# Substitutions in a minibinder against a Gilvibacter viral A-type inclusion protein

A histidine, able both to stack against rings and to form hydrogen bonds, sat beside a methionine-rich helical surface on the target, the viral A-type inclusion protein from Gilvibacter.

Target sequence: MNLRHFLSVIVASLALLSCQNEMEAVVAVHDELMPKMTTISRLQEQLSESLPDSIRSEKQQAVIDELEAANDAMMDWMQDFGTAFDFEEINKGKPLTAAKQDSLKKYALSVQALKTQMLAAIANGQKAFETLKQNR

Starting binder, 66 residues: QKKRDRLKNLRLDFLDYMFRMFGEDSPEVEEVFEKYREELEQADTMEELQEVFLKIYYELKELAKQ

Modelled complex:
């Protein structure tokens, strides 16, 4: 085996590992976000129970709506992701086709946008609920 | 009742997701769902239902490693 052949094998092997690592990274973010759905639902219920429609401001309603939208976005993302890849690709390290590798890059971007949305909704919901407790 | 409809829709959406992710034809997957069936039926809030789904998800993830 000459040096050029050896280097070509190393480069090809690193490319395959990079694709497997990207699926694992996307799933890791998804798994991080799963328990946050419960946090979002709790905040939404706490705010809705503390703020009947008759006394709720537009700002407070917007935070409640943002929490709901974040959970809906998570469910939509999960359903799209589960349709795009099969069990072996997600759970068993089955190699992806080139087309599915391109799709995975899109999901890598969208799962980060989803995380930002969910974390922002939680922060706004927590702030709104803490403001209610201080203004009693 | 709109809240009851949202809980029903969430159950259906989450079941569909779990079967896509972990396989519909697995008796082992079906056993995990049967283990939690009463908790799923008795959940009265979105938070309660999502807590049961999280338990199911992690158990199915452990099963998938086998």
């Amino acid at each position: 085996m000459n040096l050029r052949h050896f280097l070509s094998v190393i480069v090809a092997s690193l490319a395959l590992l990079s694709c497997q690592n990207e699926m694992e990274a996307v799933v890791a973010v998804h798994d991080e976000l799963m328990p946050k759905m419960t946090t979002i639902s709790r905040l939404q219920e706490q705010l809705s129970e503390s703020l009947p429609d008759s006394i709720r401001s537009e700002k407070q309603q917007a935070v409640i709506d943002e929490l709901e939208a974040a959970n809906d976005a998570m469910m939509d993302w999960m359903q799209d992701f589960g349709t795009a890849f099969d069990f072996e690709e997600i759970n068993k390290g089955k190699p992806l086709t080139a087309a599915k590798q391109d799709s995975l890059k899109k999901y890598a971007l969208s799962v980060q946008a989803l995380k930002t949305q969910m974390l922002a909704a939680i922060a706004n919901g927590q702030k709104a609920f803490e403001t209610l407790k201080q203004n009693r | 009742q709109k809240k009851r409809d949202r809980l029903k829709n969430l159950r259906l959406d989450f079941l569909d997701y779990m079967f896509r992710m972990f396989g519909e034809d697995s008796p082992e997957v079906e056993e995990v769902f049967e283990k939690y069936r009463e908790e799923l039926e008795q959940a009265d809030t979105m938070e309660e239902l999502q807590e049961v789904f999280l338990k199911i998800y992690y158990e199915l993830k452990e099963l998938a490693k086998q």

All structures were computed, and each effect was inferred by comparing predicted interfaces rather than measured. The binder met the target through its first and third helices. Each mutant was compared with the parent sequence, meaning the best design up to that point.

## The helical contact face

The first mutant combined Phe22Leu and Tyr57Trp. In helix 1, Phe22 had grazed target Phe87 and Asn91. In helix 3, Tyr57 had hydrogen-bonded to target His30 and Asp31 while lying against them and Met34. Predicted binding was weaker. Leu22 made the same marginal contacts, and Trp57 kept the packing without the hydrogen bonds, suggesting that the tyrosine hydroxyl was useful.

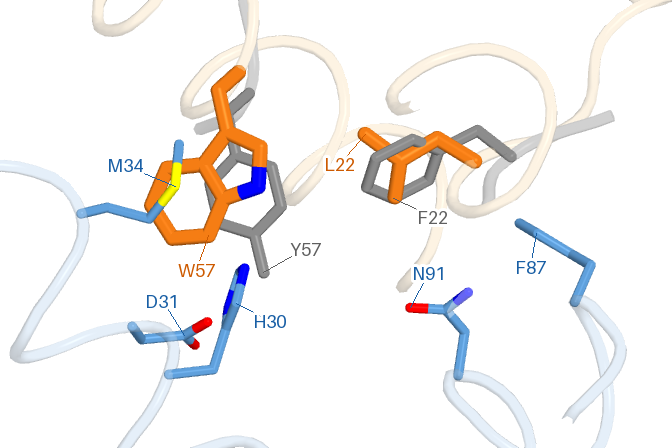
Tyr57Trp and Phe22Leu, with old side chains in gray, new ones in orange, and target His30, Asp31, Met34, Phe87 and Asn91 in blue. Throughout, dashed lines are the polar contacts of just the one model drawn; the text follows the consensus of the predictions, so the two can differ.

Phe22Leu was next paired with Leu54Val, in helix 3, where leucine had rested on target Met34 and Pro35. This mutant was predicted to bind much worse. Val54 reached only Met34, so the shorter side chain probably covered the hydrophobic patch poorly, although Leu22 may have contributed.

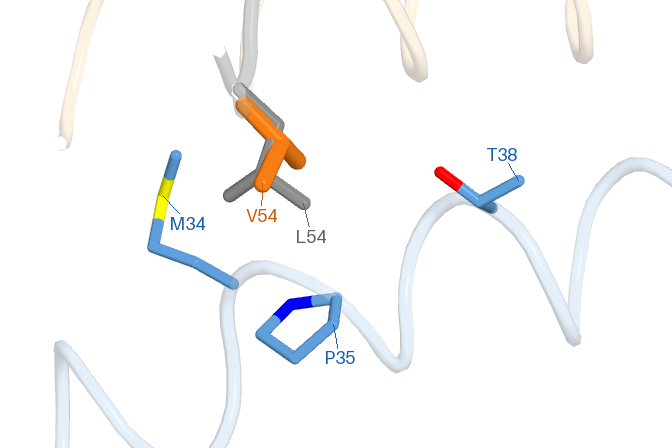
Leu54Val beside target Met34, Pro35 and Thr38.

Arg6Lys came with Gln50Ala. Arg6, in helix 1, had formed salt bridges with target Glu68 and Asp72. Gln50, in helix 3, had touched target Met37 and hydrogen-bonded to Ser41. The pair was predicted to weaken binding. Lys6 kept the salt bridges, but Ala50 met only target Thr38, and binder Phe14 lost target Met75 and Met78. Reduced methionine packing and the missing hydrogen bond were plausible causes.

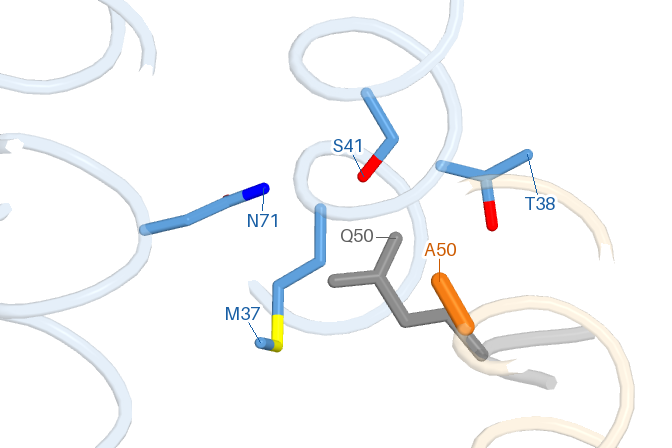
Gln50Ala among target Met37, Thr38, Ser41 and Asn71.

Tyr17Met and Tyr57His replaced the tyrosines that hydrogen-bonded to target His30. Tyr17, in helix 1, had also packed against that histidine, Met78 and Gly82. The mutant was predicted to bind worse. Met17 lay against target Met78 and Gln79, while His57 retained the packing and the bond to target Asp31. Neither hydrogen-bonded to His30, which may explain the decline.

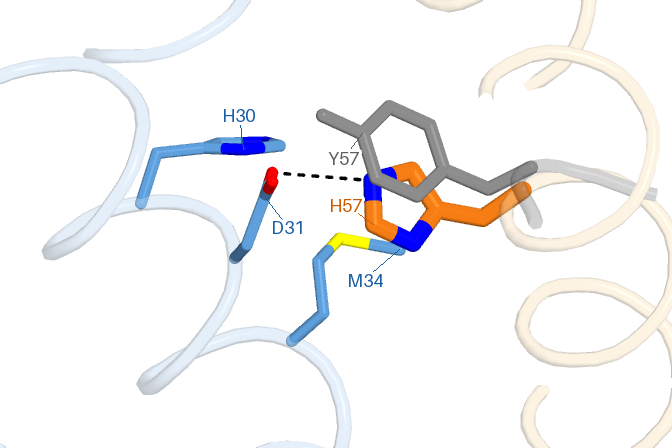
Tyr57His beside target His30, Asp31 and Met34.

Asp13Asn altered a helix 1 contact with target Gln79, and Tyr57Glu replaced the ring lying over target His30, Asp31 and Met34. Predicted binding was far weaker. Asn13 only brushed the target. Glu57 kept the Met34 contact but brought its negative charge close to Asp31, probably turning an attraction into repulsion.

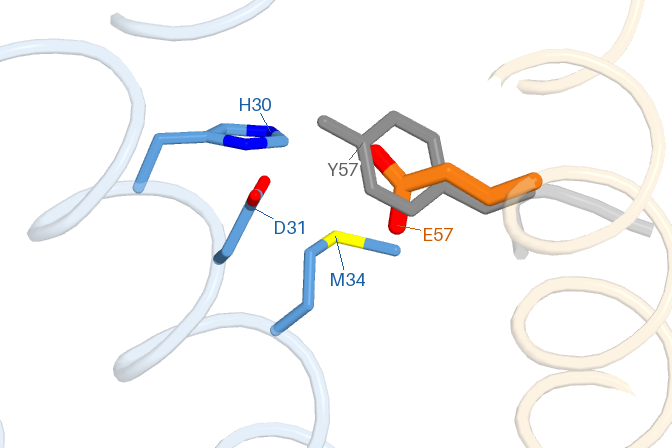
Tyr57Glu with target His30, Asp31 and Met34.

Glu47Trp and Leu54Phe put aromatic rings on helix 3. Glu47 had lain against target Thr38 and formed a salt bridge with Arg42, while Leu54 had covered target Met34 and Pro35. Predicted binding was essentially unchanged, and the parent sequence was retained. The packing persisted, and Trp47 exchanged the salt bridge for a hydrogen bond to target Glu45. Both positions apparently had room for a ring.

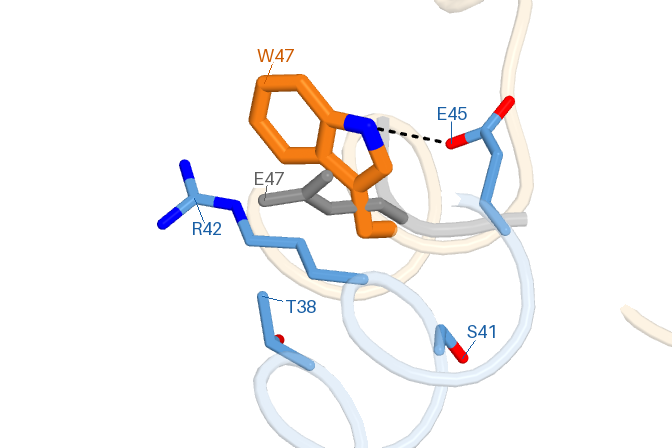
Glu47Trp near target Thr38, Ser41, Arg42 and Glu45.

## Around target Ser41 and Met75

Leu10Asp and Met46Val changed peripheral residues of helices 1 and 3. Leu10 had skimmed target Met75, and Met46 had just reached target Ser41 and Glu45. Together they were predicted to strengthen binding, and both entered the parent sequence. Asp10 still only grazed Met75, as Val46 did Ser41, so the contacts did not explain the gain.

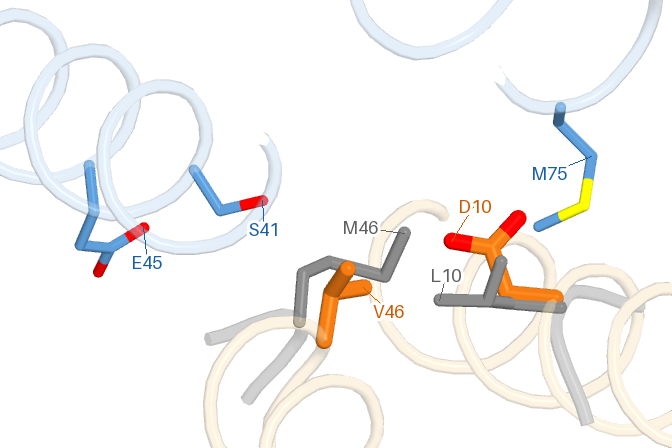
Met46Val and Leu10Asp with target Ser41, Glu45 and Met75.

Gln50Thr, at the contact with target Met37 and Ser41, was combined with Lys61Ser, which replaced the helix 3 salt-bridge partner of target Asp31. The mutant was predicted to bind worse than the new parent sequence. Thr50 preserved the glutamine's contacts, whereas Ser61 had no stable partner. The lost charge pair was a likely cause, though binder Phe14 also lost packing.

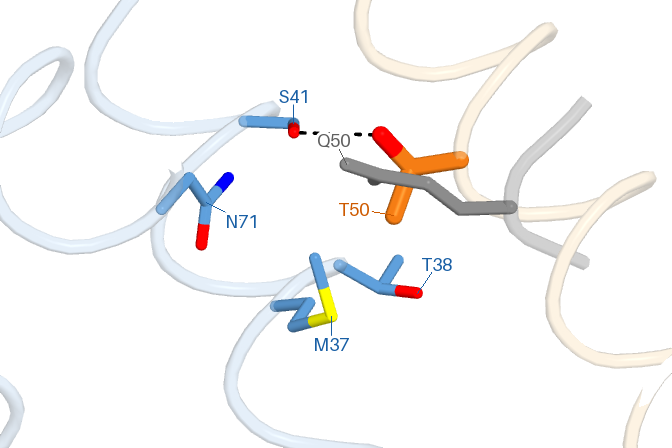
Gln50Thr among target Met37, Thr38, Ser41 and Asn71.

Phe22Asn accompanied Gln50Leu. In this parent sequence, Phe22 rested on target Phe87, and Gln50 still engaged target Met37 and Ser41. Predicted binding was much weaker, and the binder shifted on the target. Asn22 made no lasting contact, and Leu50 kept Met37 but could not hydrogen-bond to Ser41. Either loss could have loosened the original placement.

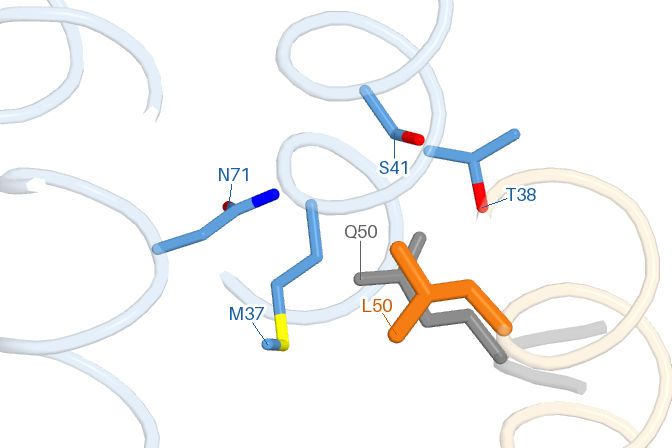
Gln50Leu with target Met37, Thr38, Ser41 and Asn71.

Gln50Tyr and Tyr57Val replaced the helix 3 residues hydrogen-bonded to target Ser41, His30 and Asp31. They were predicted to weaken binding greatly. Tyr50 lay against target Met37 and Met75, and Val57 touched only target Met34. Hydrophobic contact apparently did not make up for the missing polar interactions.

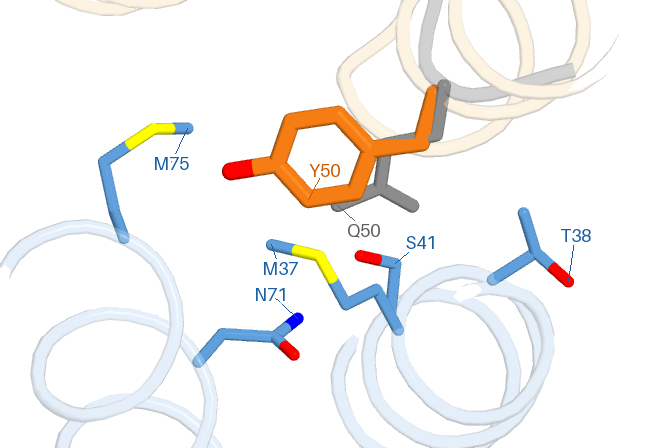
Gln50Tyr near target Met37, Thr38, Ser41, Asn71 and Met75.

## The central helices and the edge by target Lys92

Tyr17His was paired with Lys65Phe. Tyr17 had hydrogen-bonded to target His30 and contacted Met78, while Lys65, at the end of helix 3, had scarcely reached target Lys92. Predicted binding was weaker. His17 kept those interactions and added a hydrogen bond to the Met78 backbone, and Phe65 remained marginal. The contacts offered no clear reason for the decline.

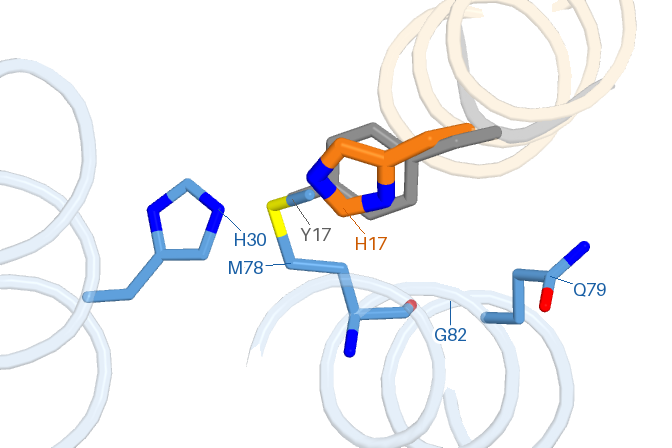
Tyr17His beside target His30, Met78, Gln79 and Gly82.

Gln42Asn and Gln50Asn shortened two binder glutamines, the former in helix 2 without a stable target contact, the latter against target Met37 and Ser41. This mutant was predicted to bind worse. Asn42 stayed out of the interface. Asn50 hydrogen-bonded to Ser41 and the Met37 backbone, but its packing moved to target Thr38, perhaps a poorer fit than the longer glutamine achieved.

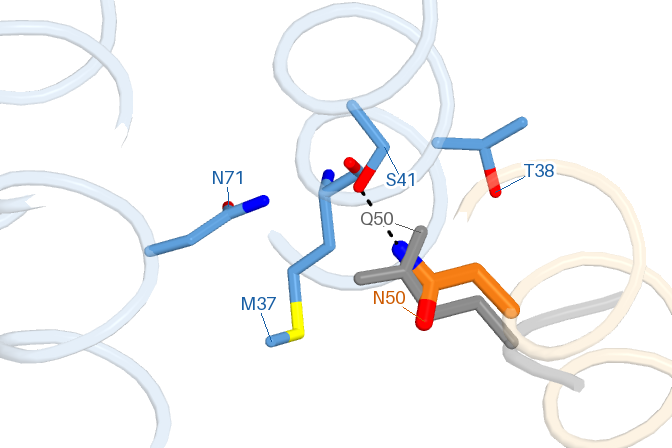
Gln50Asn among target Met37, Thr38, Ser41 and Asn71.

Ala64Tyr and Gln66Glu changed the binder's C-terminal end. Ala64 had nestled against target Phe87 and Asn91, with a backbone hydrogen bond to Lys92, which the terminal loop residue Gln66 also grazed. Predicted binding was far weaker. Tyr64 retained only Phe87, and Glu66 found no stable partner. The bulky ring may have kept the end of helix 3 from approaching closely.

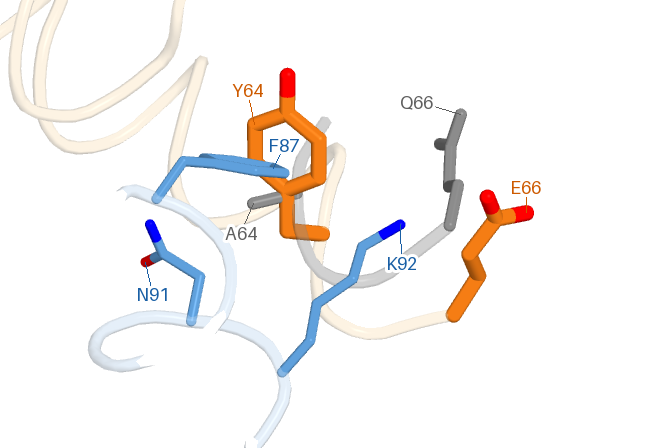
Ala64Tyr and Gln66Glu near target Phe87, Asn91 and Lys92.

## Along target Met78 and Gly82

Arg20Asp and Met21Val altered neighbors in helix 1. Both old residues had touched target Gly82, and Met21 had also reached target Phe81 and Ile90. The mutant was predicted to bind better and became the parent sequence. Asp20 stayed on Gly82, Val21 kept Ile90 and made a backbone hydrogen bond to target Asn91, and binder Tyr17 gained contact with Gly82. Shorter side chains may have let the helix settle closer, but neither substitution was tested alone.

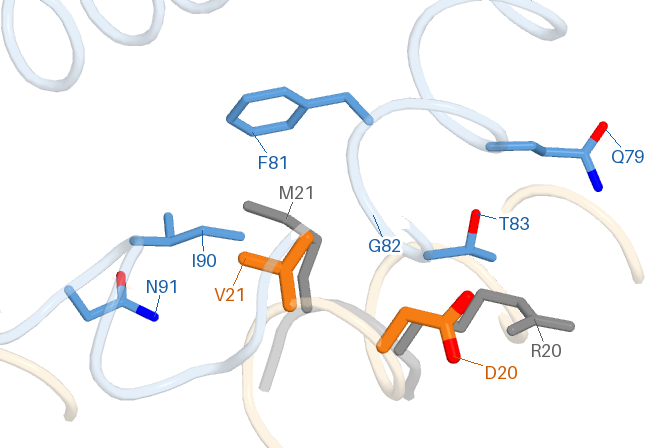
Met21Val and Arg20Asp with target Gln79, Phe81, Gly82, Thr83, Ile90 and Asn91.

Asp10Gln came with Tyr17Phe. Asp10 had lightly touched target Met75, while Tyr17 had hydrogen-bonded to target His30 and packed against it, Met78 and Gly82. The pair was predicted to weaken binding sharply. The binder moved, with Gln10 contacting Met75 and hydrogen-bonding to target Asp72, and Phe17 keeping only Gly82. The tyrosine hydroxyl had probably helped to position the ring.

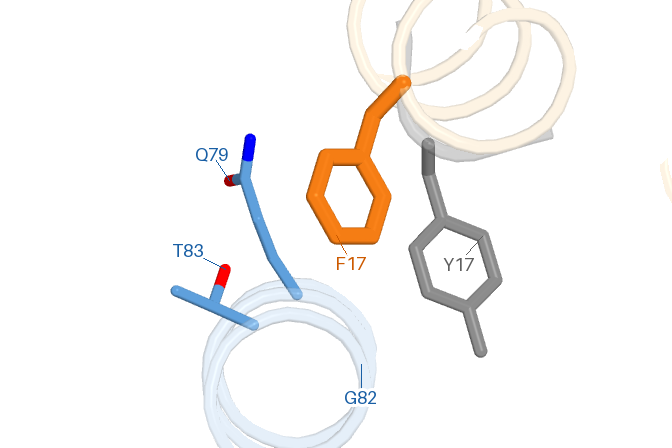
Tyr17Phe near target Gln79, Gly82 and Thr83, with the old binder laid onto the new pose.

Phe14Met and Asp16Lys also lay in helix 1. Phe14 had sat among target Met37, Met75 and Met78, whereas Asp16 had no consistent partner. The mutant was predicted to bind much worse. In an altered pose, Met14 missed Met37, Lys16 remained unengaged, and binder Tyr17 lost target His30. A rigid ring may have braced the methionine cluster better than a flexible chain, though the charge reversal could also have mattered.

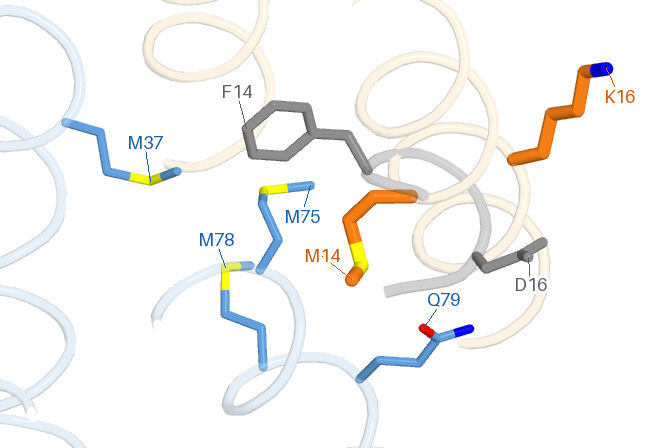
Phe14Met and Asp16Lys with target Met37, Met75, Met78 and Gln79.

Tyr17Phe and Gln50Asn were then combined, changing hydrogen-bond partners of target His30 and Ser41, respectively. Predicted binding was far weaker. Asn50 repeated its earlier contacts, but the binder was displaced and Phe17 touched only target Gln79. Both mutants containing Phe17 had shifted, which again suggested a role for the hydroxyl without isolating it.

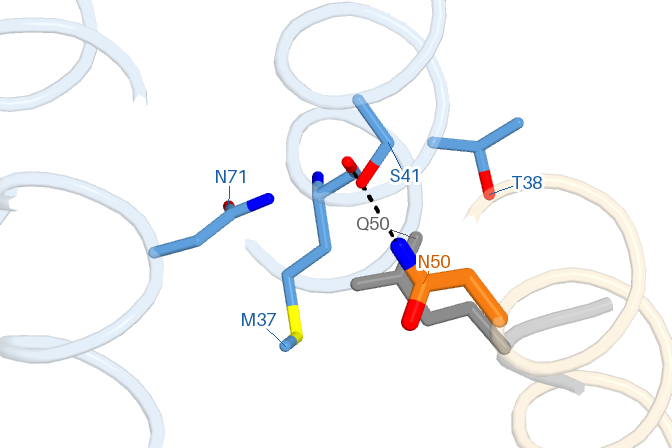
Gln50Asn beside target Met37, Thr38, Ser41 and Asn71.

## The whole interface

The best design carried Leu10Asp, Arg20Asp, Met21Val and Met46Val. It was predicted to bind better than the starting design, and its interface was modelled with confidence.

Final sequence: QKKRDRLKNDRLDFLDYMFDVFGEDSPEVEEVFEKYREELEQADTVEELQEVFLKIYYELKELAKQ

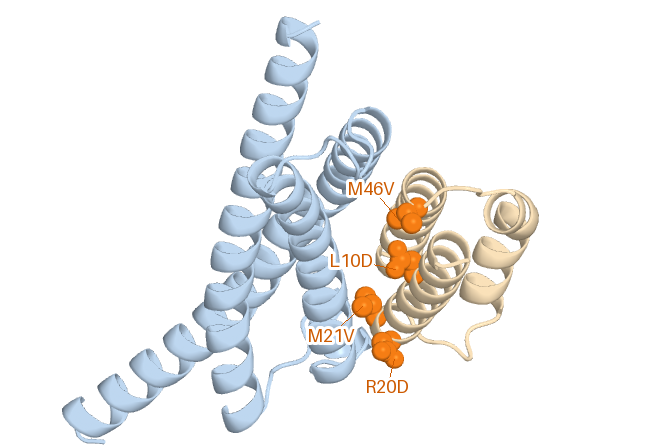
The final complex, with the target in pale blue, the binder in pale orange and the side chains that differ from the start as orange spheres.

The predictions favored a binder that covered the target's methionines and met the polar groups around them. Binder Phe14 lay among target Met37, Met75 and Met78, while leucine or phenylalanine at binder position 54 covered target Met34 and Pro35. Tyrosines at binder positions 17 and 57 combined packing with hydrogen bonds to target His30, and binder Gln50 spanned target Met37 and Ser41. Binder Arg6 and Lys61 supplied positive charge for the target's acidic residues. Near target Gly82 to Lys92, the preferred binder residues were compact: Asp20, Val21 and Ala64.

Because substitutions came in pairs, these individual preferences remained inferences. On that basis, the predictions favored keeping both tyrosines, Phe14 and Gln50, and avoiding a negative charge beside target Asp31, a short side chain at binder position 54 or 61, and a bulky ring at binder position 64.